# Nanobody swaps against an archaeal SWIM-type domain-containing protein

Target sequence: MGLERMSQKAFKLVKQGRVVKMDNDRYEVVGDHGIYTVARNNAGKLHCTCQGFQTRGRCSHVVAVMIYEAERRRRRKKDVEEKWWNMGEF

Starting nanobody: QVQLVETGGGLVQAGGSLRLSCAASGRTSSIDSMAWFRQAPGTEREFVALIYRNGRAFYADSVKGRFVISRDNDKNMAYLQMNSLKSEDTAIYYCGAYDYYSYSSGSIQGRIQYWGQGTQVTVSS

The predicted pose of the binder on its target:
């Protein structure tokens, strides 16, 4: 599977709310037919328990978690900016 | 170590509603996810709904929009509100659960560590 198609699948997974944060550094990705665990190792690199990742070192589930995390970082940054603007109005 | 007991099954007319409950007891603190499955005679057990500890829920396409799964973490309960029931919903409904620290990939059914004994739901036309 090419990187572009993998990314398109990953965006769909995130849009559909299929990335579930379990705890620090661990996620479950809910597919149509199964659940896949994505977690960070000690080096901070995301790994997935799915066959595709174990075979090829990459999968749409890991990309989906990366997108999920990036979106949450962006949202947190926006919230902080809004808080600063609101505090400045007092 | 964990026991699951389903209640609320029974006979209901098509178009009606029914609410199932699943009570978990024992070493329940490790349970992250609870689920409902069903099995009609002559078929394989089929996934109905899954709910995570944080409340995120997922449904089989055949029940989406008609069934609502919920849970009460303090009481270790899961519920299945079944609306607009059809004859094809007739089955034994099973509660299932799996632990927070499970690291397996696979089918939702294959991840279930604890099963209840089931409760019969019969939808009459």
């Amino acid at each position: 599977m090419g990187l572009e198609r993998m990314s398109q699948k990953a965006f769909k997974l995130v849009k559909q709310g299929r990335v579930v944060k379990m705890d620090n550094d661990r996620y479950e990705v809910v597919g149509d037919h199964g659940i896949y665990t994505v977690a960070r190792n000690n080096a901070g690199k995301l790994h997935c328990t799915c066959q595709g990742f174990q075979t090829r070192g990459r999968c749409s589930h890991v990309v989906a978690v990366m997108i999920y995390e990036a979106e949450r970082r962006r949202r947190r940054k926006k919230d902080v900016e809004e808080k600063w603007w609101n505090m400045g109005e007092f | 170590q964990v026991q699951l007991v389903e209640t609320g099954g029974g006979l209901v007319q098509a178009g009606g509603s029914l609410r199932l409950s699943c009570a978990a007891s024992g070493r329940t603190s490790s349970i992250d996810s609870m689920a409902w499955f069903r099995q009609a005679p002559g078929t394989e057990r089929e996934f109905v709904a899954l709910i995570y500890r944080n409340g995120r829920a997922f449904y089989a396409d055949s029940v989406k929009g008609r069934f609502v799964i919920s849970r009460d973490n303090d009481k270790n309960m899961a519920y299945l509100q079944m609306n607009s029931l059809k004859s094809e919903d007739t089955a034994i409904y099973y509660c299932g659960a799996y632990d927070y620290y499970s690291y397996s990939s696979g089918s939702i059914q294959g991840r279930i560590q604890y099963w209840g004994q089931g409760t019969q739901v019969t939808v009459s036309s």

The site is mainly a set of target strands, with hydrophobic Val20, Met22, Val30 and Ile35 alongside charged Arg26 and Glu28. The nanobody's CDR2 lies over the valines, while CDR3 reaches Arg26, Ile35 and Thr49. Numbering is sequential along each chain and follows no antibody scheme.

All structures here are modeled, so every effect on binding is a prediction, not a measurement. Each mutant is built on and compared with the reference, the best design up to that point.

## Phe58His

Binder Phe58 in CDR2 rests against target Gly17, Arg18, Val20 and Val30. Predicted binding is far weaker with histidine, and no reliable pose emerges. The smaller, polar ring is probably a poor cover for the valines.

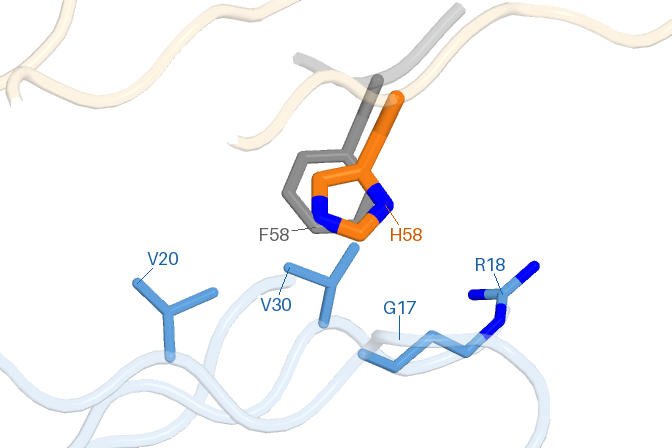
Phe58His near target Gly17, Arg18, Val20 and Val30, with the old side chain gray, the new one orange and the target blue. Here and below, any dashes link polar atoms that lie close in one sampled model; a bond that most other predictions lack is treated as absent in the text.

## Tyr52Val

Binder Tyr52 in CDR2 covers target Val20, Met22, Glu28 and Val30 and hydrogen-bonds to Glu28. The mutant underperforms badly in silico. The model cannot place it with confidence, perhaps because valine is too short to span this patch.

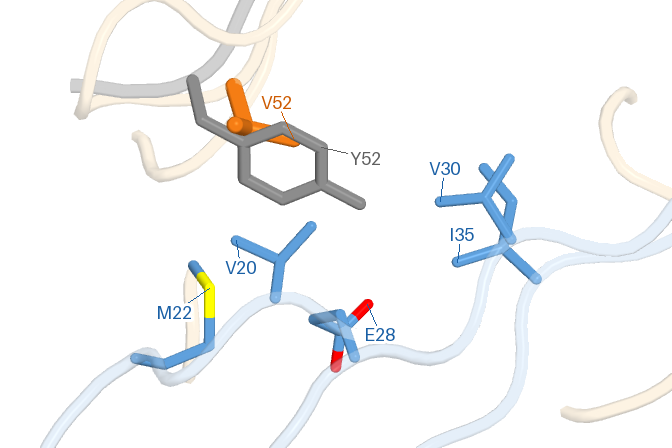
Tyr52Val near target Val20, Met22, Glu28, Val30 and Ile35.

## Asp32Asn and Tyr52Phe

Binder Asp32 in CDR1 touches target Met22, and Tyr52 offers its hydroxyl to Glu28. With both swapped, predicted binding is stronger, and this mutant becomes the reference.

Asn32 hydrogen-bonds to target Arg26, while Phe52 gives up the Glu28 bond but keeps the packing and adds Ile35. Binder Leu50 also reaches Ile35, though Tyr100 loses target Met22 and Asp23. Better hydrophobic coverage may help, but neither swap is tested alone.

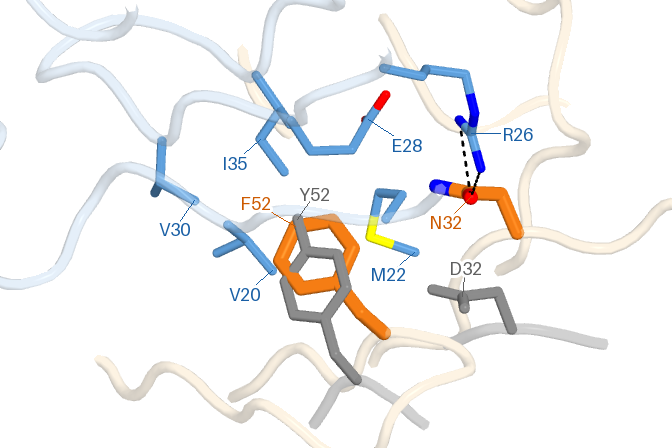
Asp32Asn and Tyr52Phe with target Val20, Met22, Arg26, Glu28, Val30 and Ile35.

## Leu50Met and Gly106Leu

Binder Leu50 sits against target Ile35, and Gly106 in CDR3 only grazes His33 and Tyr36. By the model, this mutant is less likely to bind. Met50 keeps Ile35, Leu106 finds no firm contact, and binder Asn32 and Asn54 lose hydrogen bonds. Leucine may constrain the loop for little return, though either swap could be responsible.

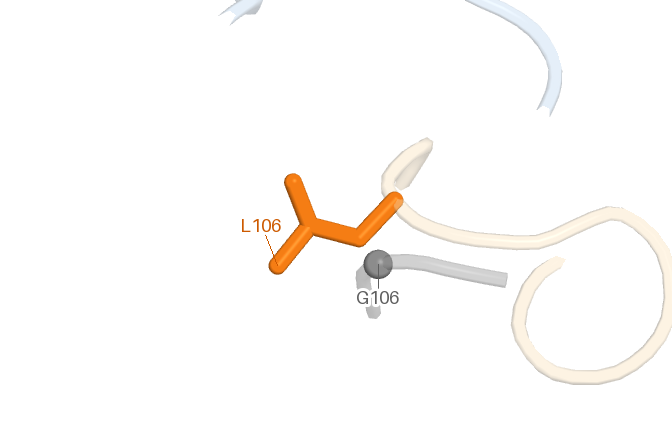
Gly106Leu, with the old binder laid onto the new pose and no target residue close enough to draw.

## Tyr103Phe

Binder Tyr103 in CDR3 leans on target Thr49. Predicted binding is about the same, so tyrosine stays. Phe103 touches Thr37 and Thr49, suggesting that the hydroxyl is dispensable in this reference.

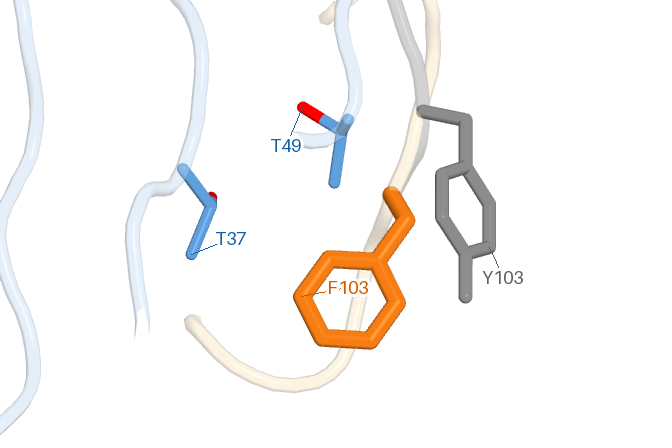
Tyr103Phe beside target Thr37 and Thr49.

## Tyr100Asp

Binder Tyr100 in CDR3 lies against target Arg26. The mutant performs on a par with the reference in silico and is not kept. Asp100 forms a salt bridge with Arg26 and binder Arg53 forms one with Asp23, but Asn32 loses its bond to Arg26. Charge pairing apparently just offsets what is lost.

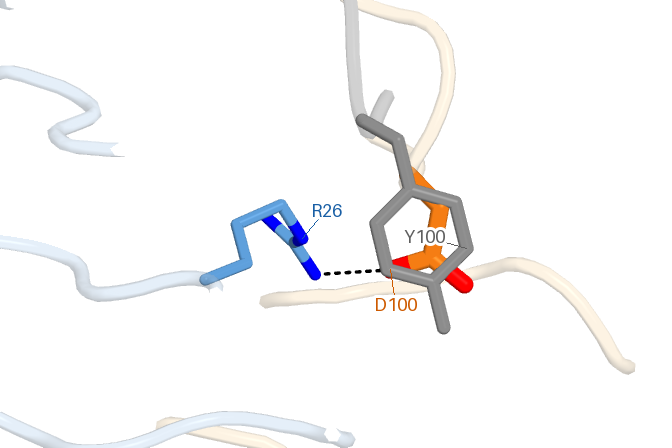
Tyr100Asp beside target Arg26.

## Ile108Phe

Binder Ile108 in CDR3 contacts target Gly34 and Ile35. The mutant outperforms in silico and takes over as the reference.

Phe108 extends across target Val30, Asp32, His33, Gly34 and Ile35, and binder Ser104 gains a backbone hydrogen bond with Thr37. Binder Asn32 and Asn54 lose hydrogen bonds, but the broad ring likely more than compensates by covering surface that isoleucine cannot reach.

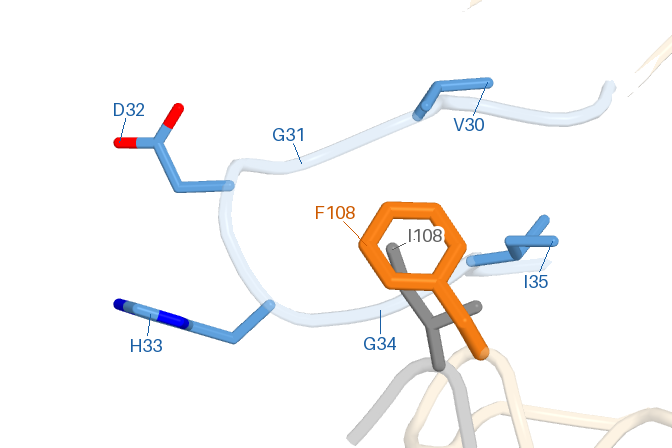
Ile108Phe against the target stretch from Val30 to Ile35.

## Phe52Tyr and Phe108Tyr

Binder Phe52 covers target Val20, Met22, Glu28 and Val30, and Phe108 covers Val30 and Asp32 through Ile35. Adding a hydroxyl to each makes predicted binding weaker. Tyr52 regains the Glu28 bond but loses Met22 and Val30, while Tyr108 leaves its patch for target Gln51. That displacement may be the main cost, although the swaps are not separated.

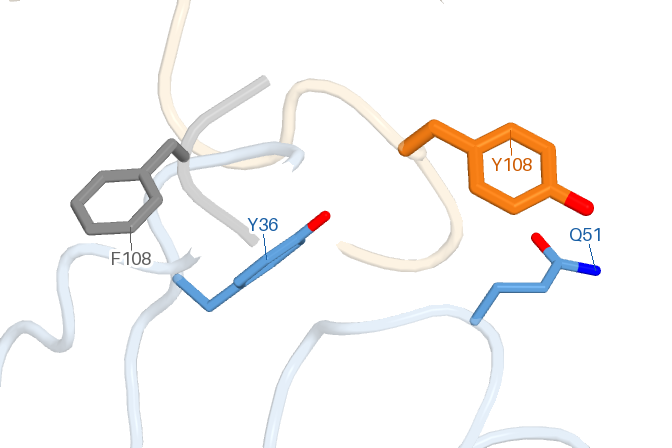
Phe108Tyr with target Tyr36 and Gln51, the old binder laid onto the new pose.

## Tyr100Glu and Arg111Glu

Binder Tyr100 packs against target Arg26 and bonds to it through the backbone. Binder Arg111 in CDR3 forms a salt bridge with Glu28 and hydrogen-bonds to Thr37 and the Ile35 backbone. The model rates this mutant far less likely to bind and finds no dependable pose. Since aspartate at 100 is tolerated earlier, repulsion between Glu111 and target Glu28 is the likelier cause.

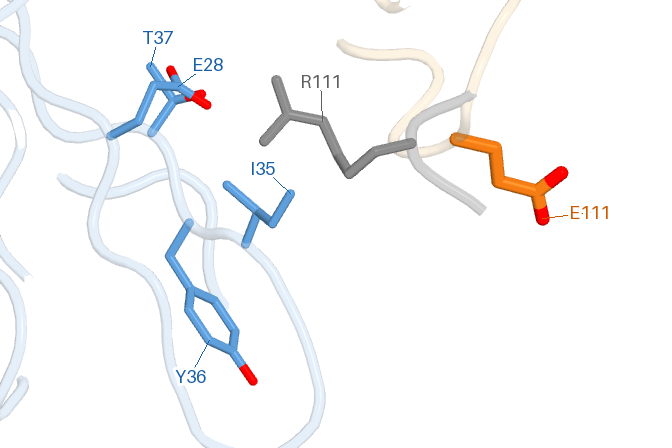
Arg111Glu laid onto the reference pose, near target Glu28, Ile35, Tyr36 and Thr37.

## Tyr100Trp and Arg111Glu

Binder Tyr100, on target Arg26, now stays aromatic, while Arg111, paired with Glu28, again turns acidic. Predicted binding is much weaker, with no convincing pose. The shared swap points to Arg111Glu, though it is never tested alone.

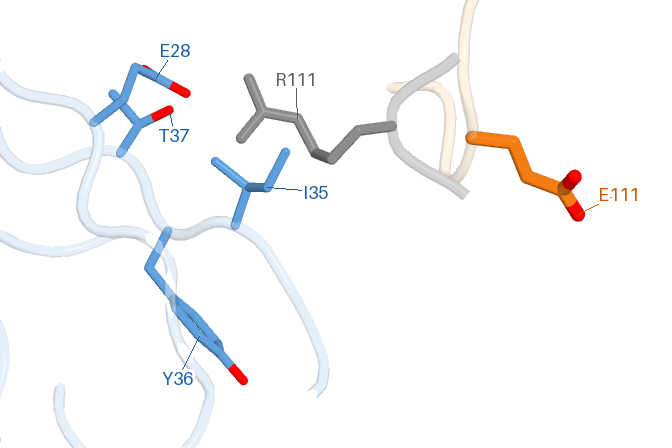
Arg111Glu on the reference pose, beside target Glu28, Ile35, Tyr36 and Thr37.

## Asn54Gln

Binder Asn54 in CDR2 only brushes target Val20 and Lys21. The swap leaves predicted binding essentially unchanged, and the reference stands. Gln54 bonds to the Lys21 backbone and touches Met22, but these added contacts bring no evident gain.

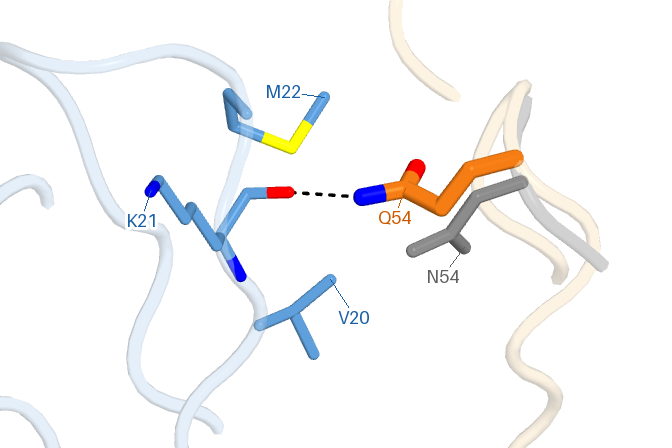
Asn54Gln near target Val20, Lys21 and Met22.

## Arg56Phe and Ser105Arg

Binder Arg56 bonds to the target Gly17 backbone and touches Val20. Binder Ser105 nestles against Tyr36, Thr49 and Cys50, hydrogen-bonding to the latter two. In silico, the mutant underperforms by a wide margin.

Phe56 keeps only Val20, Arg105 has no lasting contact, and binder Ser104 loses its backbone bond to Thr37. Arginine may be too large for the serine's niche, but both swaps remove hydrogen bonds.

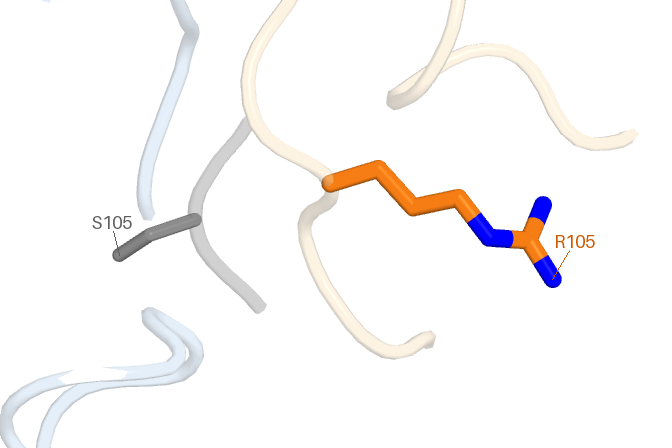
Ser105Arg, with the old binder laid onto the new pose and no target residue within drawing range.

## Phe58Trp

Binder Phe58 spans target Gly17, Arg18, Val20 and Val30. With tryptophan, binding is far less likely by the model. Trp58 retains only Arg18 and Val30, and CDR3 loses contacts with target Arg26 and Thr37. The bulkier ring seems to shift the whole fit.

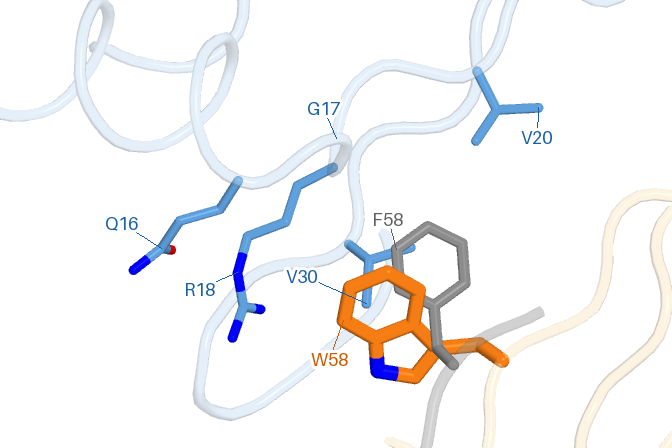
Phe58Trp near target Gln16, Gly17, Arg18, Val20 and Val30.

## Asn32Asp and Tyr103Asp

Binder Asn32 touches target Met22, and Tyr103 now packs against and hydrogen-bonds to Arg26. Predicted binding is far weaker. No trustworthy pose remains to show which new acid is responsible.

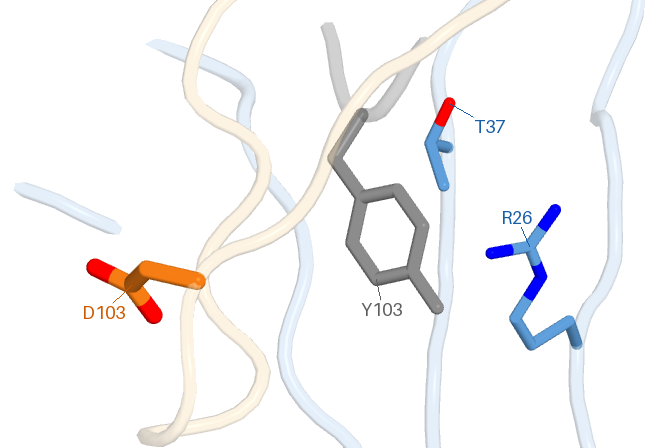
Tyr103Asp laid onto the reference pose, near target Arg26 and Thr37.

## Phe108Leu

Binder Phe108 lies across target Val30 and Asp32 through Ile35. The leucine mutant underperforms in silico. It reaches only Gly34 and Ile35, as isoleucine does, and binder Ser104 loses its bonds to Thr37. Hydrophobicity without the ring's reach appears insufficient.

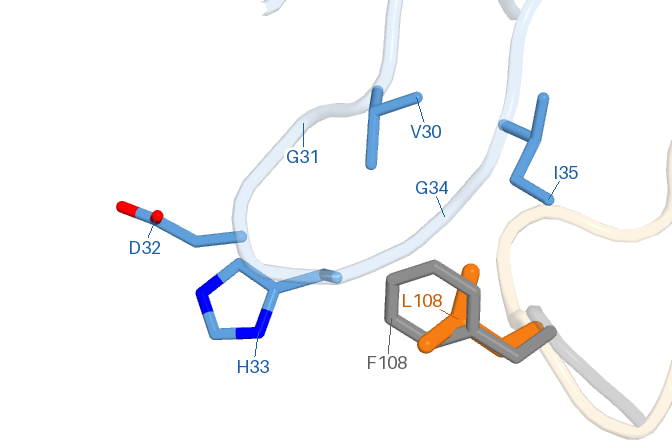
Phe108Leu against target Val30 through Ile35.

## Tyr103Asp

Binder Tyr103, which rests on and bonds to target Arg26, is now swapped alone. The mutant is much less likely to bind, by the model, and has no settled pose, so this swap could account for the earlier pair's result. Given that phenylalanine is tolerated earlier, the ring probably matters more than a possible charge pair with Arg26.

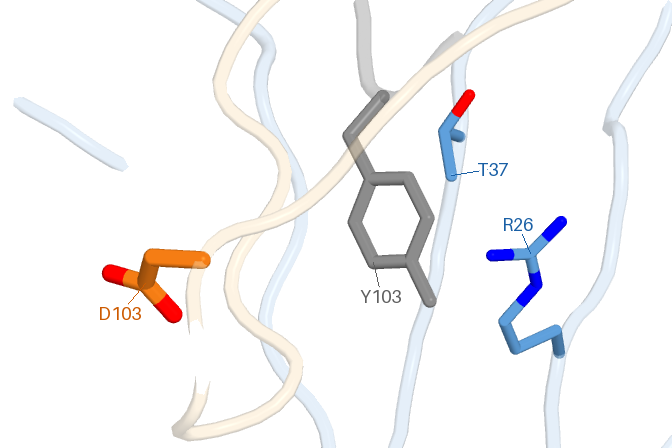
Tyr103Asp on the reference pose, beside target Arg26 and Thr37.

## Phe58Tyr

Binder Phe58 contacts target Gly17, Arg18, Val20 and Val30. Tyrosine gives weaker predicted binding. It keeps those contacts and adds a bond to the Gly17 backbone, while binder Arg56 slips off Val20. The contacts do not clearly explain the drop.

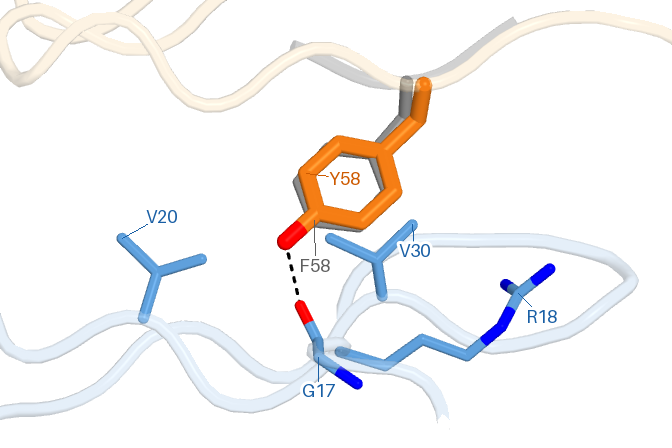
Phe58Tyr with target Gly17, Arg18, Val20 and Val30.

## Tyr100His and Ser107Arg

Binder Tyr100 sits on target Arg26, while Ser107 skims His33 and Gly34. The pair underperforms severely in silico. With no credible pose the cause is unclear, though a bulky arginine could crowd the loop next to binder Phe108.

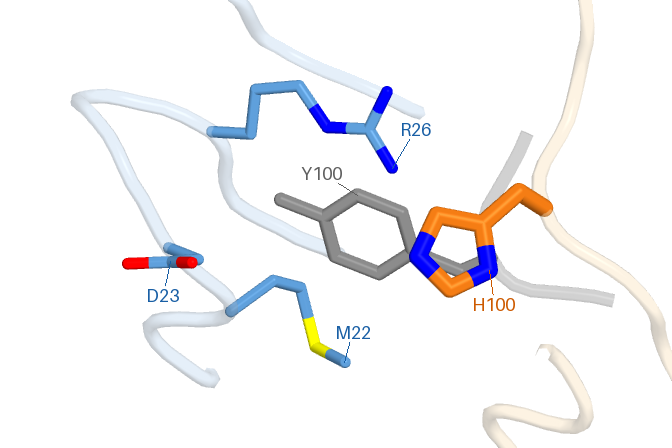
Tyr100His laid onto the reference pose, near target Met22, Asp23 and Arg26.

## Ile112Tyr

Binder Ile112 in CDR3 makes no consistent contact with the target. Predicted binding is stronger with tyrosine, and the mutant becomes the reference. Tyr112 reaches target Ile35, which binder Tyr98 no longer touches, and Asn54 regains its Lys21 backbone bond. The ring may shield Ile35 better, outweighing the loss of binder Ser104's bond to Thr37.

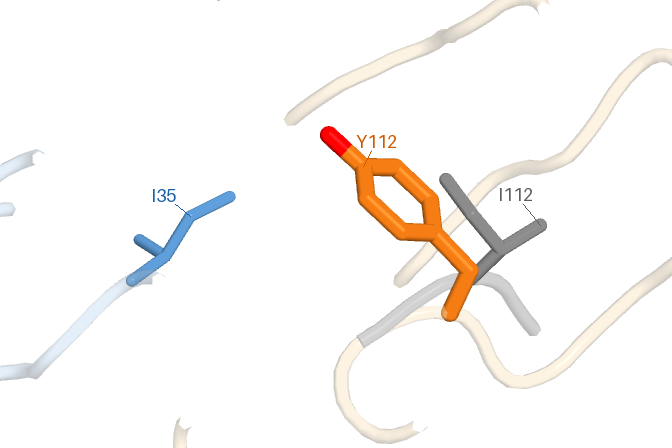
Ile112Tyr beside target Ile35.

## What the predictions favor

The best design carries Asp32Asn, Tyr52Phe, Ile108Phe and Ile112Tyr. It far outperforms the start in silico, and its interface is modeled with confidence.

Final nanobody: QVQLVETGGGLVQAGGSLRLSCAASGRTSSINSMAWFRQAPGTEREFVALIFRNGRAFYADSVKGRFVISRDNDKNMAYLQMNSLKSEDTAIYYCGAYDYYSYSSGSFQGRYQYWGQGTQVTVSS

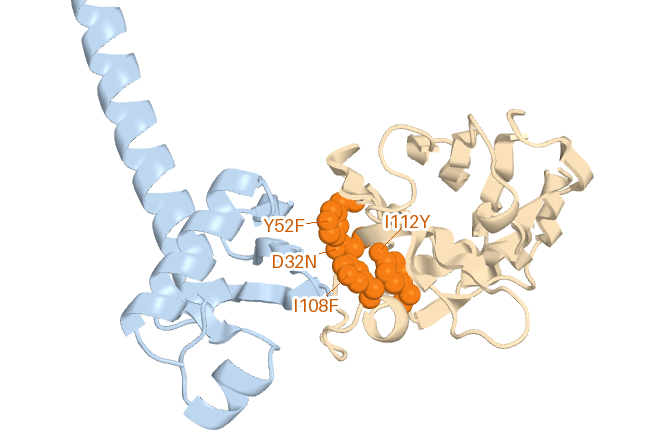
The final complex, with the target pale blue, the binder pale orange and side chains that differ from the start as orange spheres.

The predictions favor aromatic cover over target Val20, Val30 and Ile35. Binder position 58 prefers phenylalanine to histidine, tryptophan or tyrosine. Position 108 prefers phenylalanine to isoleucine or leucine, and 52 appears to need a ring. Tyrosine at 112 joins binder Leu50, Phe108 and Arg111 around target Ile35.

Around this core, the model favors a ring at binder 103, while 100 accepts tyrosine or aspartate opposite target Arg26, and 54 accepts either amide. Binder Arg56 and Gly106 bond to the target backbone, and Tyr98 bonds to Glu28. Arg111 is worth keeping, although the final model shows it bonded to Thr37 without the Glu28 salt bridge.

The predictions argue against valine at 52 and aspartate at 103. On evidence from paired swaps only, they also disfavor an acid at 111, tyrosine at 108 and bulky side chains at 105 through 107. Extra hydrogen bonds or salt bridges alone do not reliably improve predicted binding.